# Shaping a nanobody against a bacterial DUF995 protein

How does a binder cover an oily patch without offending the charges around it? The target, a bacterial DUF995 domain-containing protein, presents strands rich in aromatic and aliphatic side chains, bordered by lysines and by loops carrying prolines and aspartates. Every structure and binding effect here is computed, and none has been measured.

Target sequence: MKRMLLASAILALSAGAALADNLAGYYGNTVVITAPDGKVTKSKVNADKSYSSVLPDGTTTQGTWAWKDDKTACFTQVTPAPAADQAPACFAIDAHKVGDSWSTKTPDGKAEIKYSLVAG

Starting nanobody: DVQLVESGGGLVQAGGSLGLSCAASGTTLSNYDVGWYRQAPGKQREMVATSFGGFITFYADSAKGRFTISRDNAKNTVYLQMNSLKPEDTAVYYCNYAKRLSSSDYENYWGQGTQVTVSS

Numbering runs sequentially along each chain rather than by an antibody scheme. Each variant changes the binder and is compared with the current lead, initially the starting nanobody.

## CDR2 and its surroundings

Would the F52E/N108Y variant lose its grip on the target? Yes, its grip is predicted to loosen. Binder F52, in CDR2, rests against target P107 and I113, while N108, in CDR3, only grazes that proline. The variant has no reliable placement. Putting a carboxylate against nonpolar groups is a plausible cause, though the larger tyrosine could also contribute.

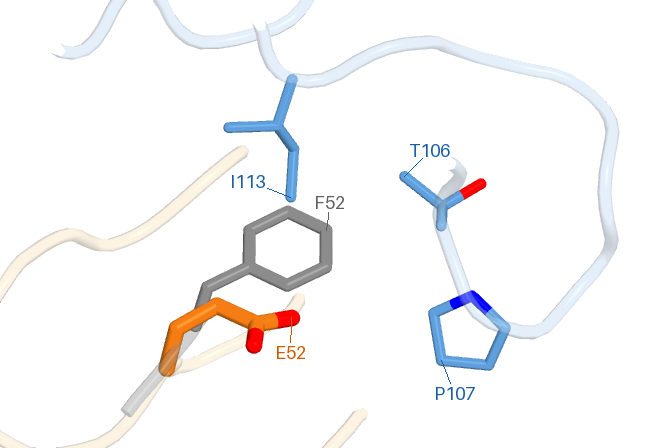
F52E near target T106, P107 and I113, with the old side chain gray, the new one orange and target residues blue. These views use one predicted model apiece and draw its polar contacts as dashes; the discussion ignores those that don't recur across predictions.

Where does G53N/F55W stand relative to the current lead? Ahead in predicted binding, so both changes are kept. Binder G53 hardly reaches target A89 and F91, whereas asparagine lies against them and hydrogen-bonds to the backbone of target C90. Tryptophan keeps the phenylalanine's contacts with target Y51, F75 and F91 and adds A89. Together they appear to fill this aromatic patch more completely.

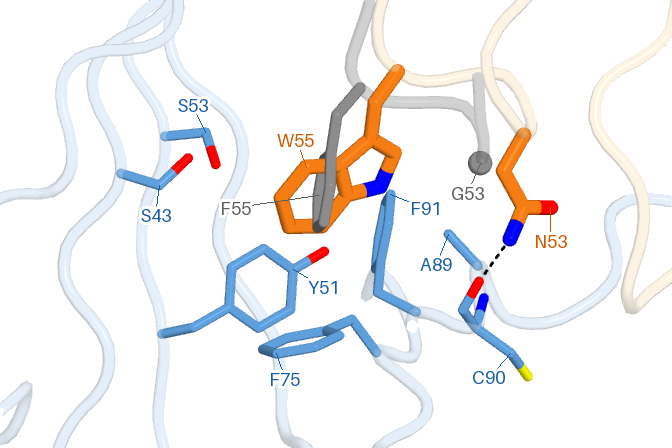
G53N and F55W with target Y51, F75, A89, C90 and F91.

Does predicted binding go down after T57E/F58R? Yes, sharply. Binder F58 spreads over target A35, P36, D37 and T106, and T57 just brushes D37. The variant cannot be placed with confidence. Arginine might seem a good partner for that aspartate, but it gives up a flat nonpolar ring, and the glutamate brings a like charge nearby. Either could be costly.

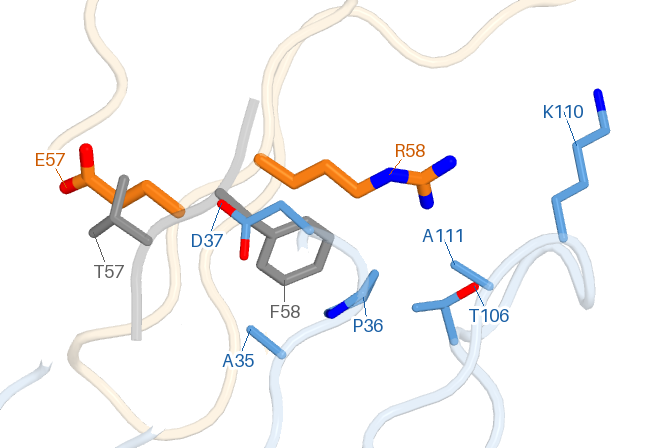
T57E and F58R beside target A35, P36, D37 and T106.

## Across the three binding loops

Is S30T/Y106L predicted to bind more strongly or more weakly? Neither; it is about equal, and the lead stays. In CDR3, binder Y106 lies along target K105, T106 and P107 and hydrogen-bonds to the K105 backbone. Leucine only skims P107, but binder R100 now bonds to that backbone, and T30 in CDR1 settles against target A87. These gains may offset the lost ring.

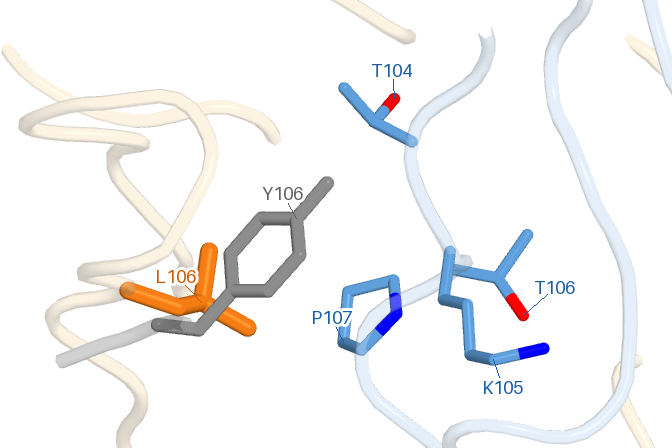
Y106L beside target T104, K105, T106 and P107.

Does I56V/S103H count as a stronger binder, a weaker one or no change? The prediction is a weaker binder. In CDR2, binder I56 touches target I33, while the shorter valine meets A35 instead. Binder S103, in CDR3, shares a backbone hydrogen bond with target K105, but histidine holds no lasting contact. Looser packing, a displaced loop or both could account for the decline.

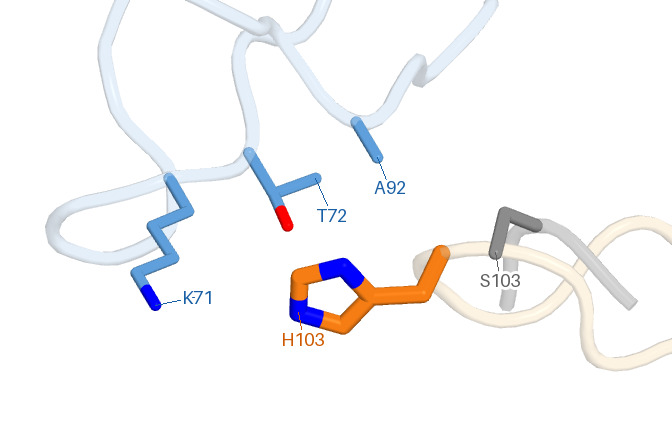
S103H near target K71, T72 and A92, with the old binder overlaid on the new pose.

Would N53G/W55R weaken the binder's hold? Yes, the hold is expected to slacken, and no dependable arrangement emerges. The changes remove the asparagine that bonds to target C90 and the indole lying among target Y51, F75, A89 and F91. Since the starting binder finds its place with glycine at 53, the likelier problem is arginine's charge in this water-avoiding patch.

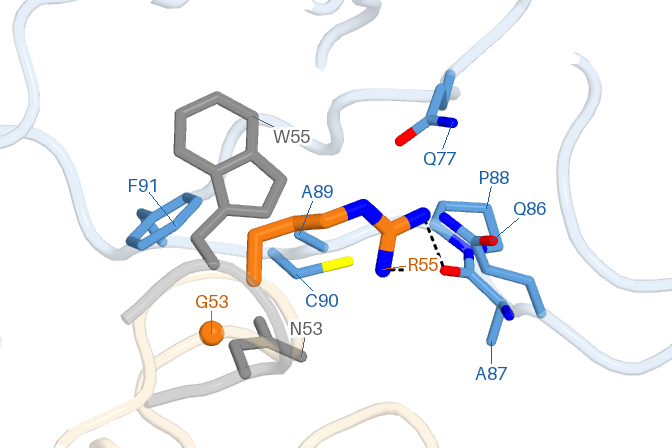
N53G and W55R with target Q86, A87, A89, C90 and F91.

How does N96R/N108R compare with the current lead? It falls far behind in predicted binding. Both CDR3 asparagines sit at the fringe of target P107, and with arginines there the model finds no convincing complex. Target D108 is nearby, but long charged side chains may crowd the proline or disturb the binder's own loop.

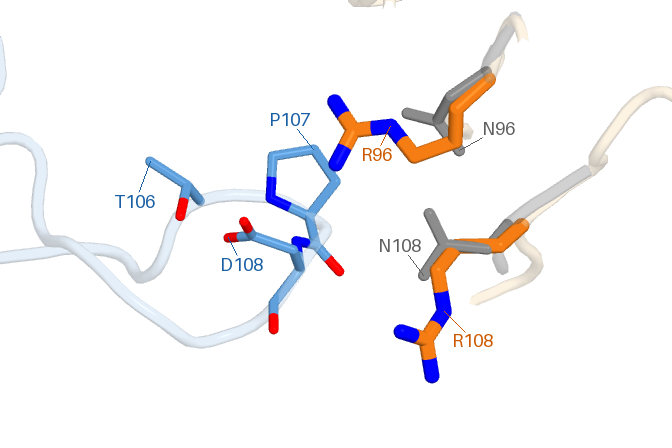
N96R and N108R, overlaid on the earlier design's pose, near target T106, P107 and D108.

After I56T/R100D, does computed binding drop? Yes, by a wide margin, and the binder's position becomes uncertain. Binder I56 had nestled against target I33, and R100 in CDR3 against target T104. Threonine brings a hydroxyl to a nonpolar contact, while aspartate shortens the arginine's reach and reverses its charge. Their separate effects are unknown.

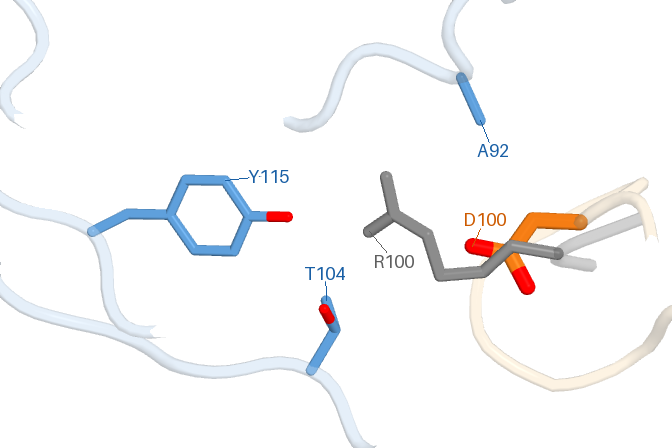
R100D, overlaid on the earlier design's pose, near target A92, T104 and Y115.

Which word fits N31P/R100K, stronger or weaker? Weaker, according to the prediction. Lysine preserves the binder's positive charge and its contact with target T104. In CDR1, however, binder N31 hydrogen-bonds to target K68, and proline makes no consistent contact. That lost bond, or proline's restriction of the backbone, is the more visible explanation, although the lysine may share the cost.

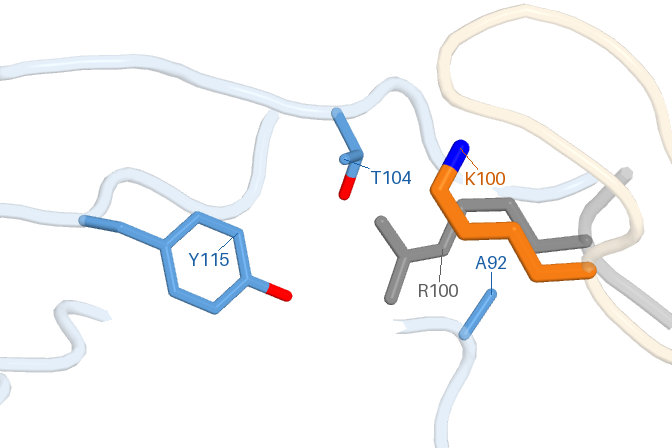
R100K among target A92, T104 and Y115.

## CDR1 and the CDR3 backbone

Does D33F/S103A belong with the stronger, weaker or unchanged binders? It is modelled as much stronger and becomes the current lead. Binder D33 has no stable partner, whereas phenylalanine reaches target P107 and I113. Alanine at 103 retains the backbone bond to target K105, so that bond needs no serine hydroxyl.

Elsewhere, binder N31 meets target C90 and binder I56 meets target I113, while binder F52 leaves I113 and binder N53 loses its bond to C90. Replacing an idle charge with a ring that covers nonpolar surface probably drives the gain, but neither change is tested alone.

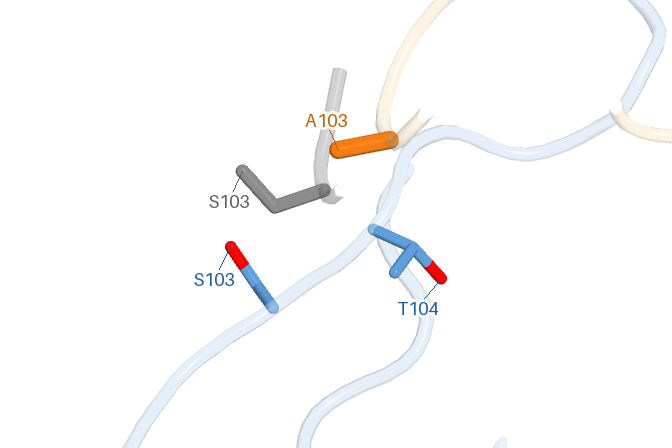
S103A beside target S103 and T104.

Would V34A/S104D cost the binder some grip? Yes, a looser grip is predicted. In CDR3, aspartate leans on target K105 as serine does, without forming a salt bridge. Binder position 34, in CDR1, has no regular target contact either way. Binder Y37 gains a hydrogen bond to the target D108 backbone, while binder F58 loses touch with target D37. The contacts offer no clear explanation.

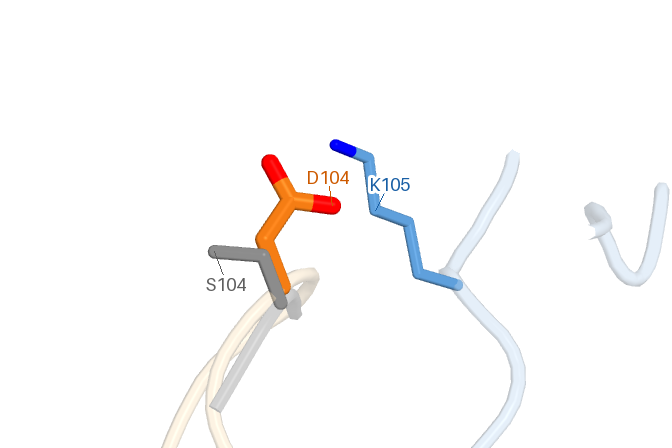
S104D beside target K105.

Where does G54T/S104D land against the current lead? Level in predicted binding, so it is not adopted. Binder D104 again touches target K105 and now hydrogen-bonds to its backbone. In CDR2, position 54 trades a glancing contact with target L55 for one with Q86. The aspartate is tolerable in this pairing, which suggests that V34A causes the previous decline, perhaps by loosening the binder's core, unless T54 compensates here.

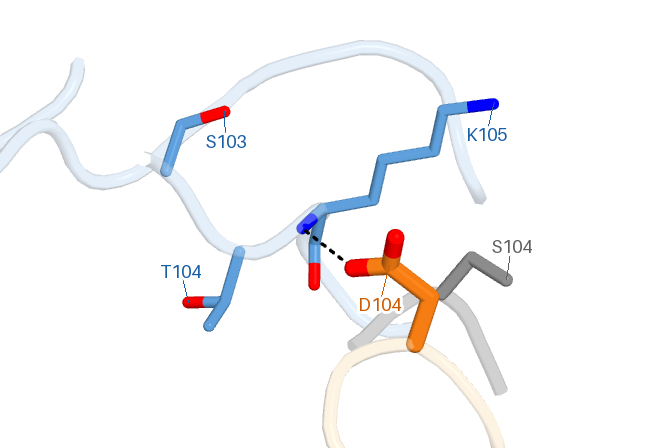
S104D with target S103, T104 and K105.

## The outer contacts of CDR2 and CDR3

Is binding expected to fall after F58P/Y59F? Yes, steeply, with no trustworthy fit to the target. Proline removes the binder ring covering target A35, P36, D37 and T106. Binder Y59 bonds to target D37 through its backbone, which phenylalanine could also do in principle. Suspicion therefore falls mainly on proline, which may also distort the adjoining backbone.

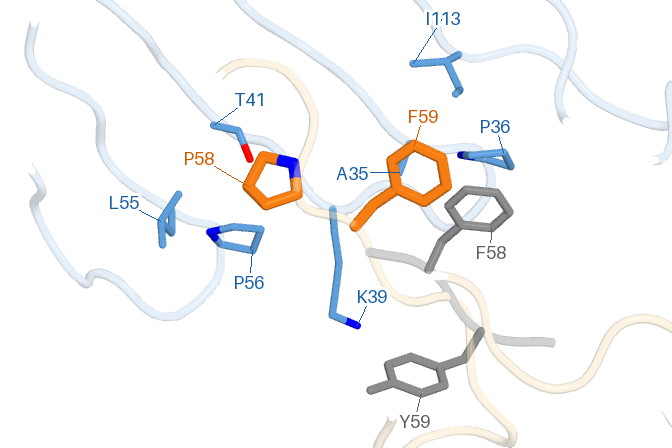
F58P and Y59F, overlaid on the earlier design's pose, near target A35, P36, K39 and T41.

Is R100A/Y106Q the stronger or the weaker partner? Far weaker, in the calculation. Binder A100 gives up arginine's packing and hydrogen bond with target T104, and merely grazes target A92 and Y115. Binder Q106 keeps none of the tyrosine's contacts with target K105, T106 and P107.

New hydrogen bonds join binder S30 to target C90 and binder Q44 to target K110, but binder F33 leaves target P107 and binder I56 leaves target I113. Stripping both CDR3 side chains seems to let the interface slip.

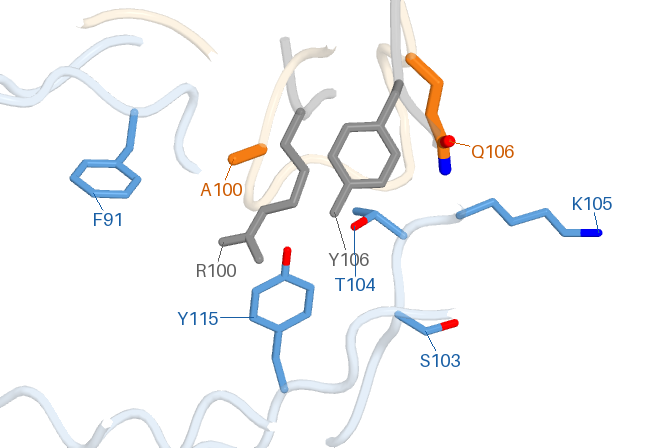
R100A and Y106Q near target F91, T104, K105 and Y115, with the old binder overlaid on the new pose.

Should G54T/T57I be classed as stronger, weaker or unchanged? Stronger by prediction, and both changes are carried forward. Their own contacts are faint: binder T54 skirts target L55, P56 and Q86, while I57 brushes target A35, D37 and K39 just as threonine did.

The gains lie elsewhere. Binder W55 extends to target S43 and L55, and the backbone of framework N73 bonds to target D85. The pair may steady CDR2 in a better position. Because G54T brings no net gain alongside S104D, the isoleucine or the combination probably matters.

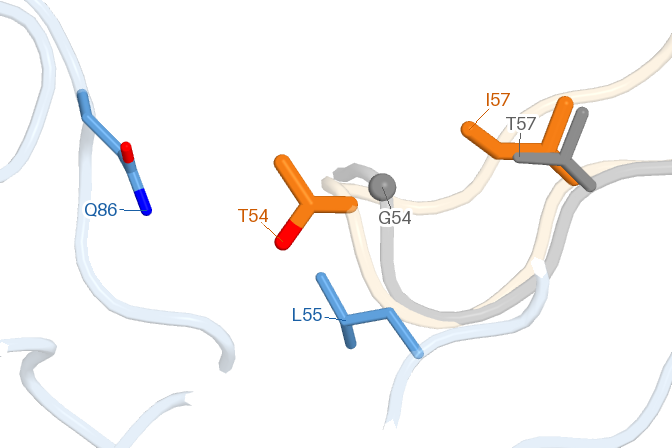
G54T and T57I, with target L55 and Q86.

Would T54F/Y106W loosen the grip? Yes, a large loss is predicted. Binder F54 presses against target Q86, and W106 still covers target T106 and P107 but loses the packing and hydrogen bond with K105. Binder W55 also parts from target L55, and framework N73 and A74 stop resting on target D85. The added bulk may pry neighboring contacts apart.

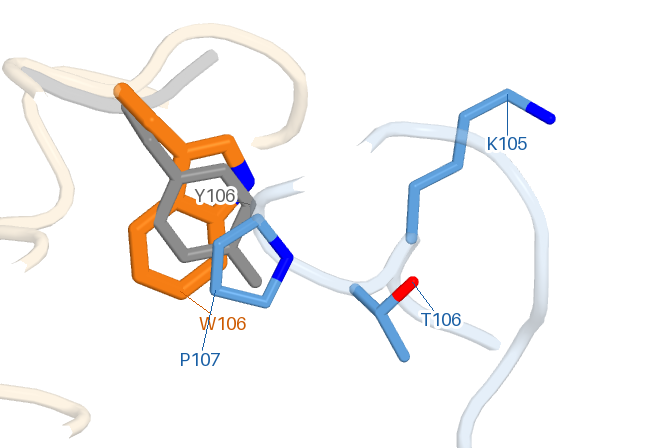
Y106W beside target K105, T106 and P107.

Where does I57T/Y106G sit relative to the current lead? Far behind in modelled binding. Binder T57 remains marginal, near target D37 and K39, while glycine abandons the tyrosine's hold on target K105, T106 and P107. Binder F58 gains target I113, but binder W55, I56 and R100 lose target L55, I113 and T104, respectively. Earlier leads do well with T57, so the missing ring probably matters more, though the reversion may contribute.

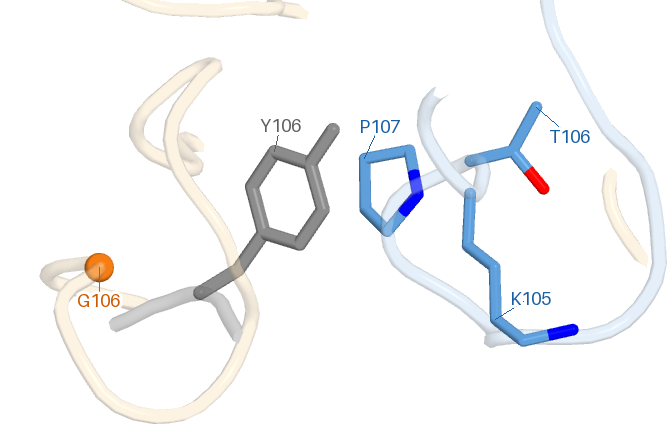
Y106G beside target K105, T106 and P107.

Does F58M/R100Y lower predicted binding? Yes, greatly. Binder M58 keeps only target P36 from the surface that phenylalanine covers, while Y100 still touches target T104. Binder W55 loses target S43 and L55, and binder N73 loses its backbone bond to target D85. A flexible methionine may brace CDR2 less well than a ring, although the tyrosine cannot be cleared.

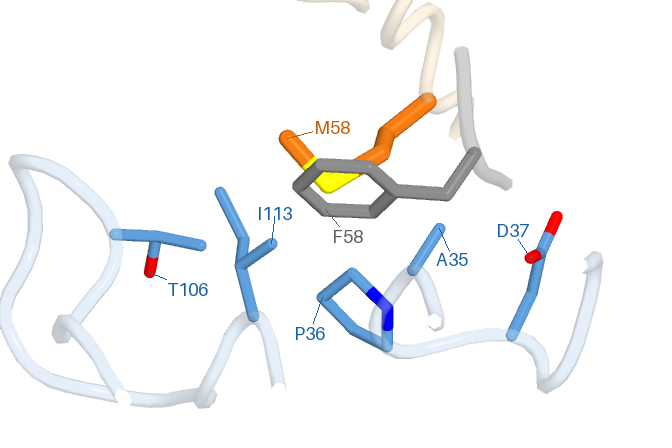
F58M with target A35, P36, D37, T106 and I113.

## What this target wants

The best design carries D33F/G53N/G54T/F55W/T57I/S103A. It is predicted to bind far better than the starting nanobody, with a confidently modelled interface.

Final nanobody: DVQLVESGGGLVQAGGSLGLSCAASGTTLSNYFVGWYRQAPGKQREMVATSFNTWIIFYADSAKGRFTISRDNAKNTVYLQMNSLKPEDTAVYYCNYAKRLSASDYENYWGQGTQVTVSS

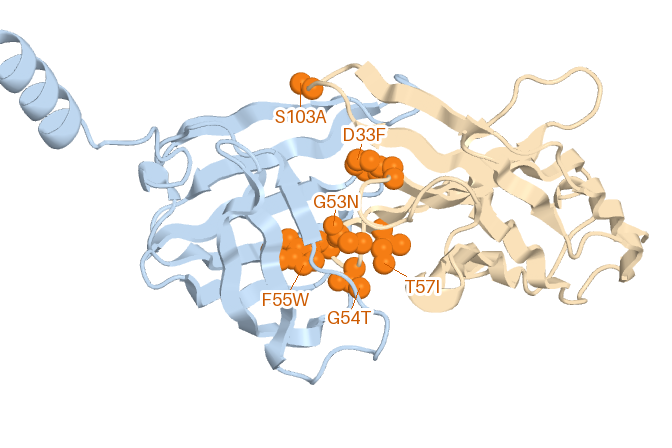
The whole final complex, with the target pale blue, the binder pale orange and side chains that differ from the start as orange spheres.

The predictions favor aromatic coverage of the target's nonpolar patches. Binder W55 lies among target Y51, L55, F75, A89 and F91, binder F33 covers target P107 and I113, and binder F58 spans target A35 to D37. Between them, binder F52 meets target C90 and F91, the compact N53 meets target A89, and the aliphatic I56 bridges target I33 and I113. Branched T54 and I57 seem to serve as supports.

Along target T104 to P107, the models favor a long arginine at binder 100, a small residue at 103 and tyrosine at 106, although leucine is tolerated there alongside S30T. Backbone hydrogen bonds secure the edges, linking binder Y59 to target D37, binder A103 to target K105, and binder N73 and A74 to target D85.

The predictions argue against charges at binder 52, 55 or 58, paired arginines at 96 and 108, proline at 31 or 58, shrinking 56, stripping 100 and 106, and enlarging 54 and 106 together. Since changes come in pairs, these warnings are firmer for the combinations than for any single residue.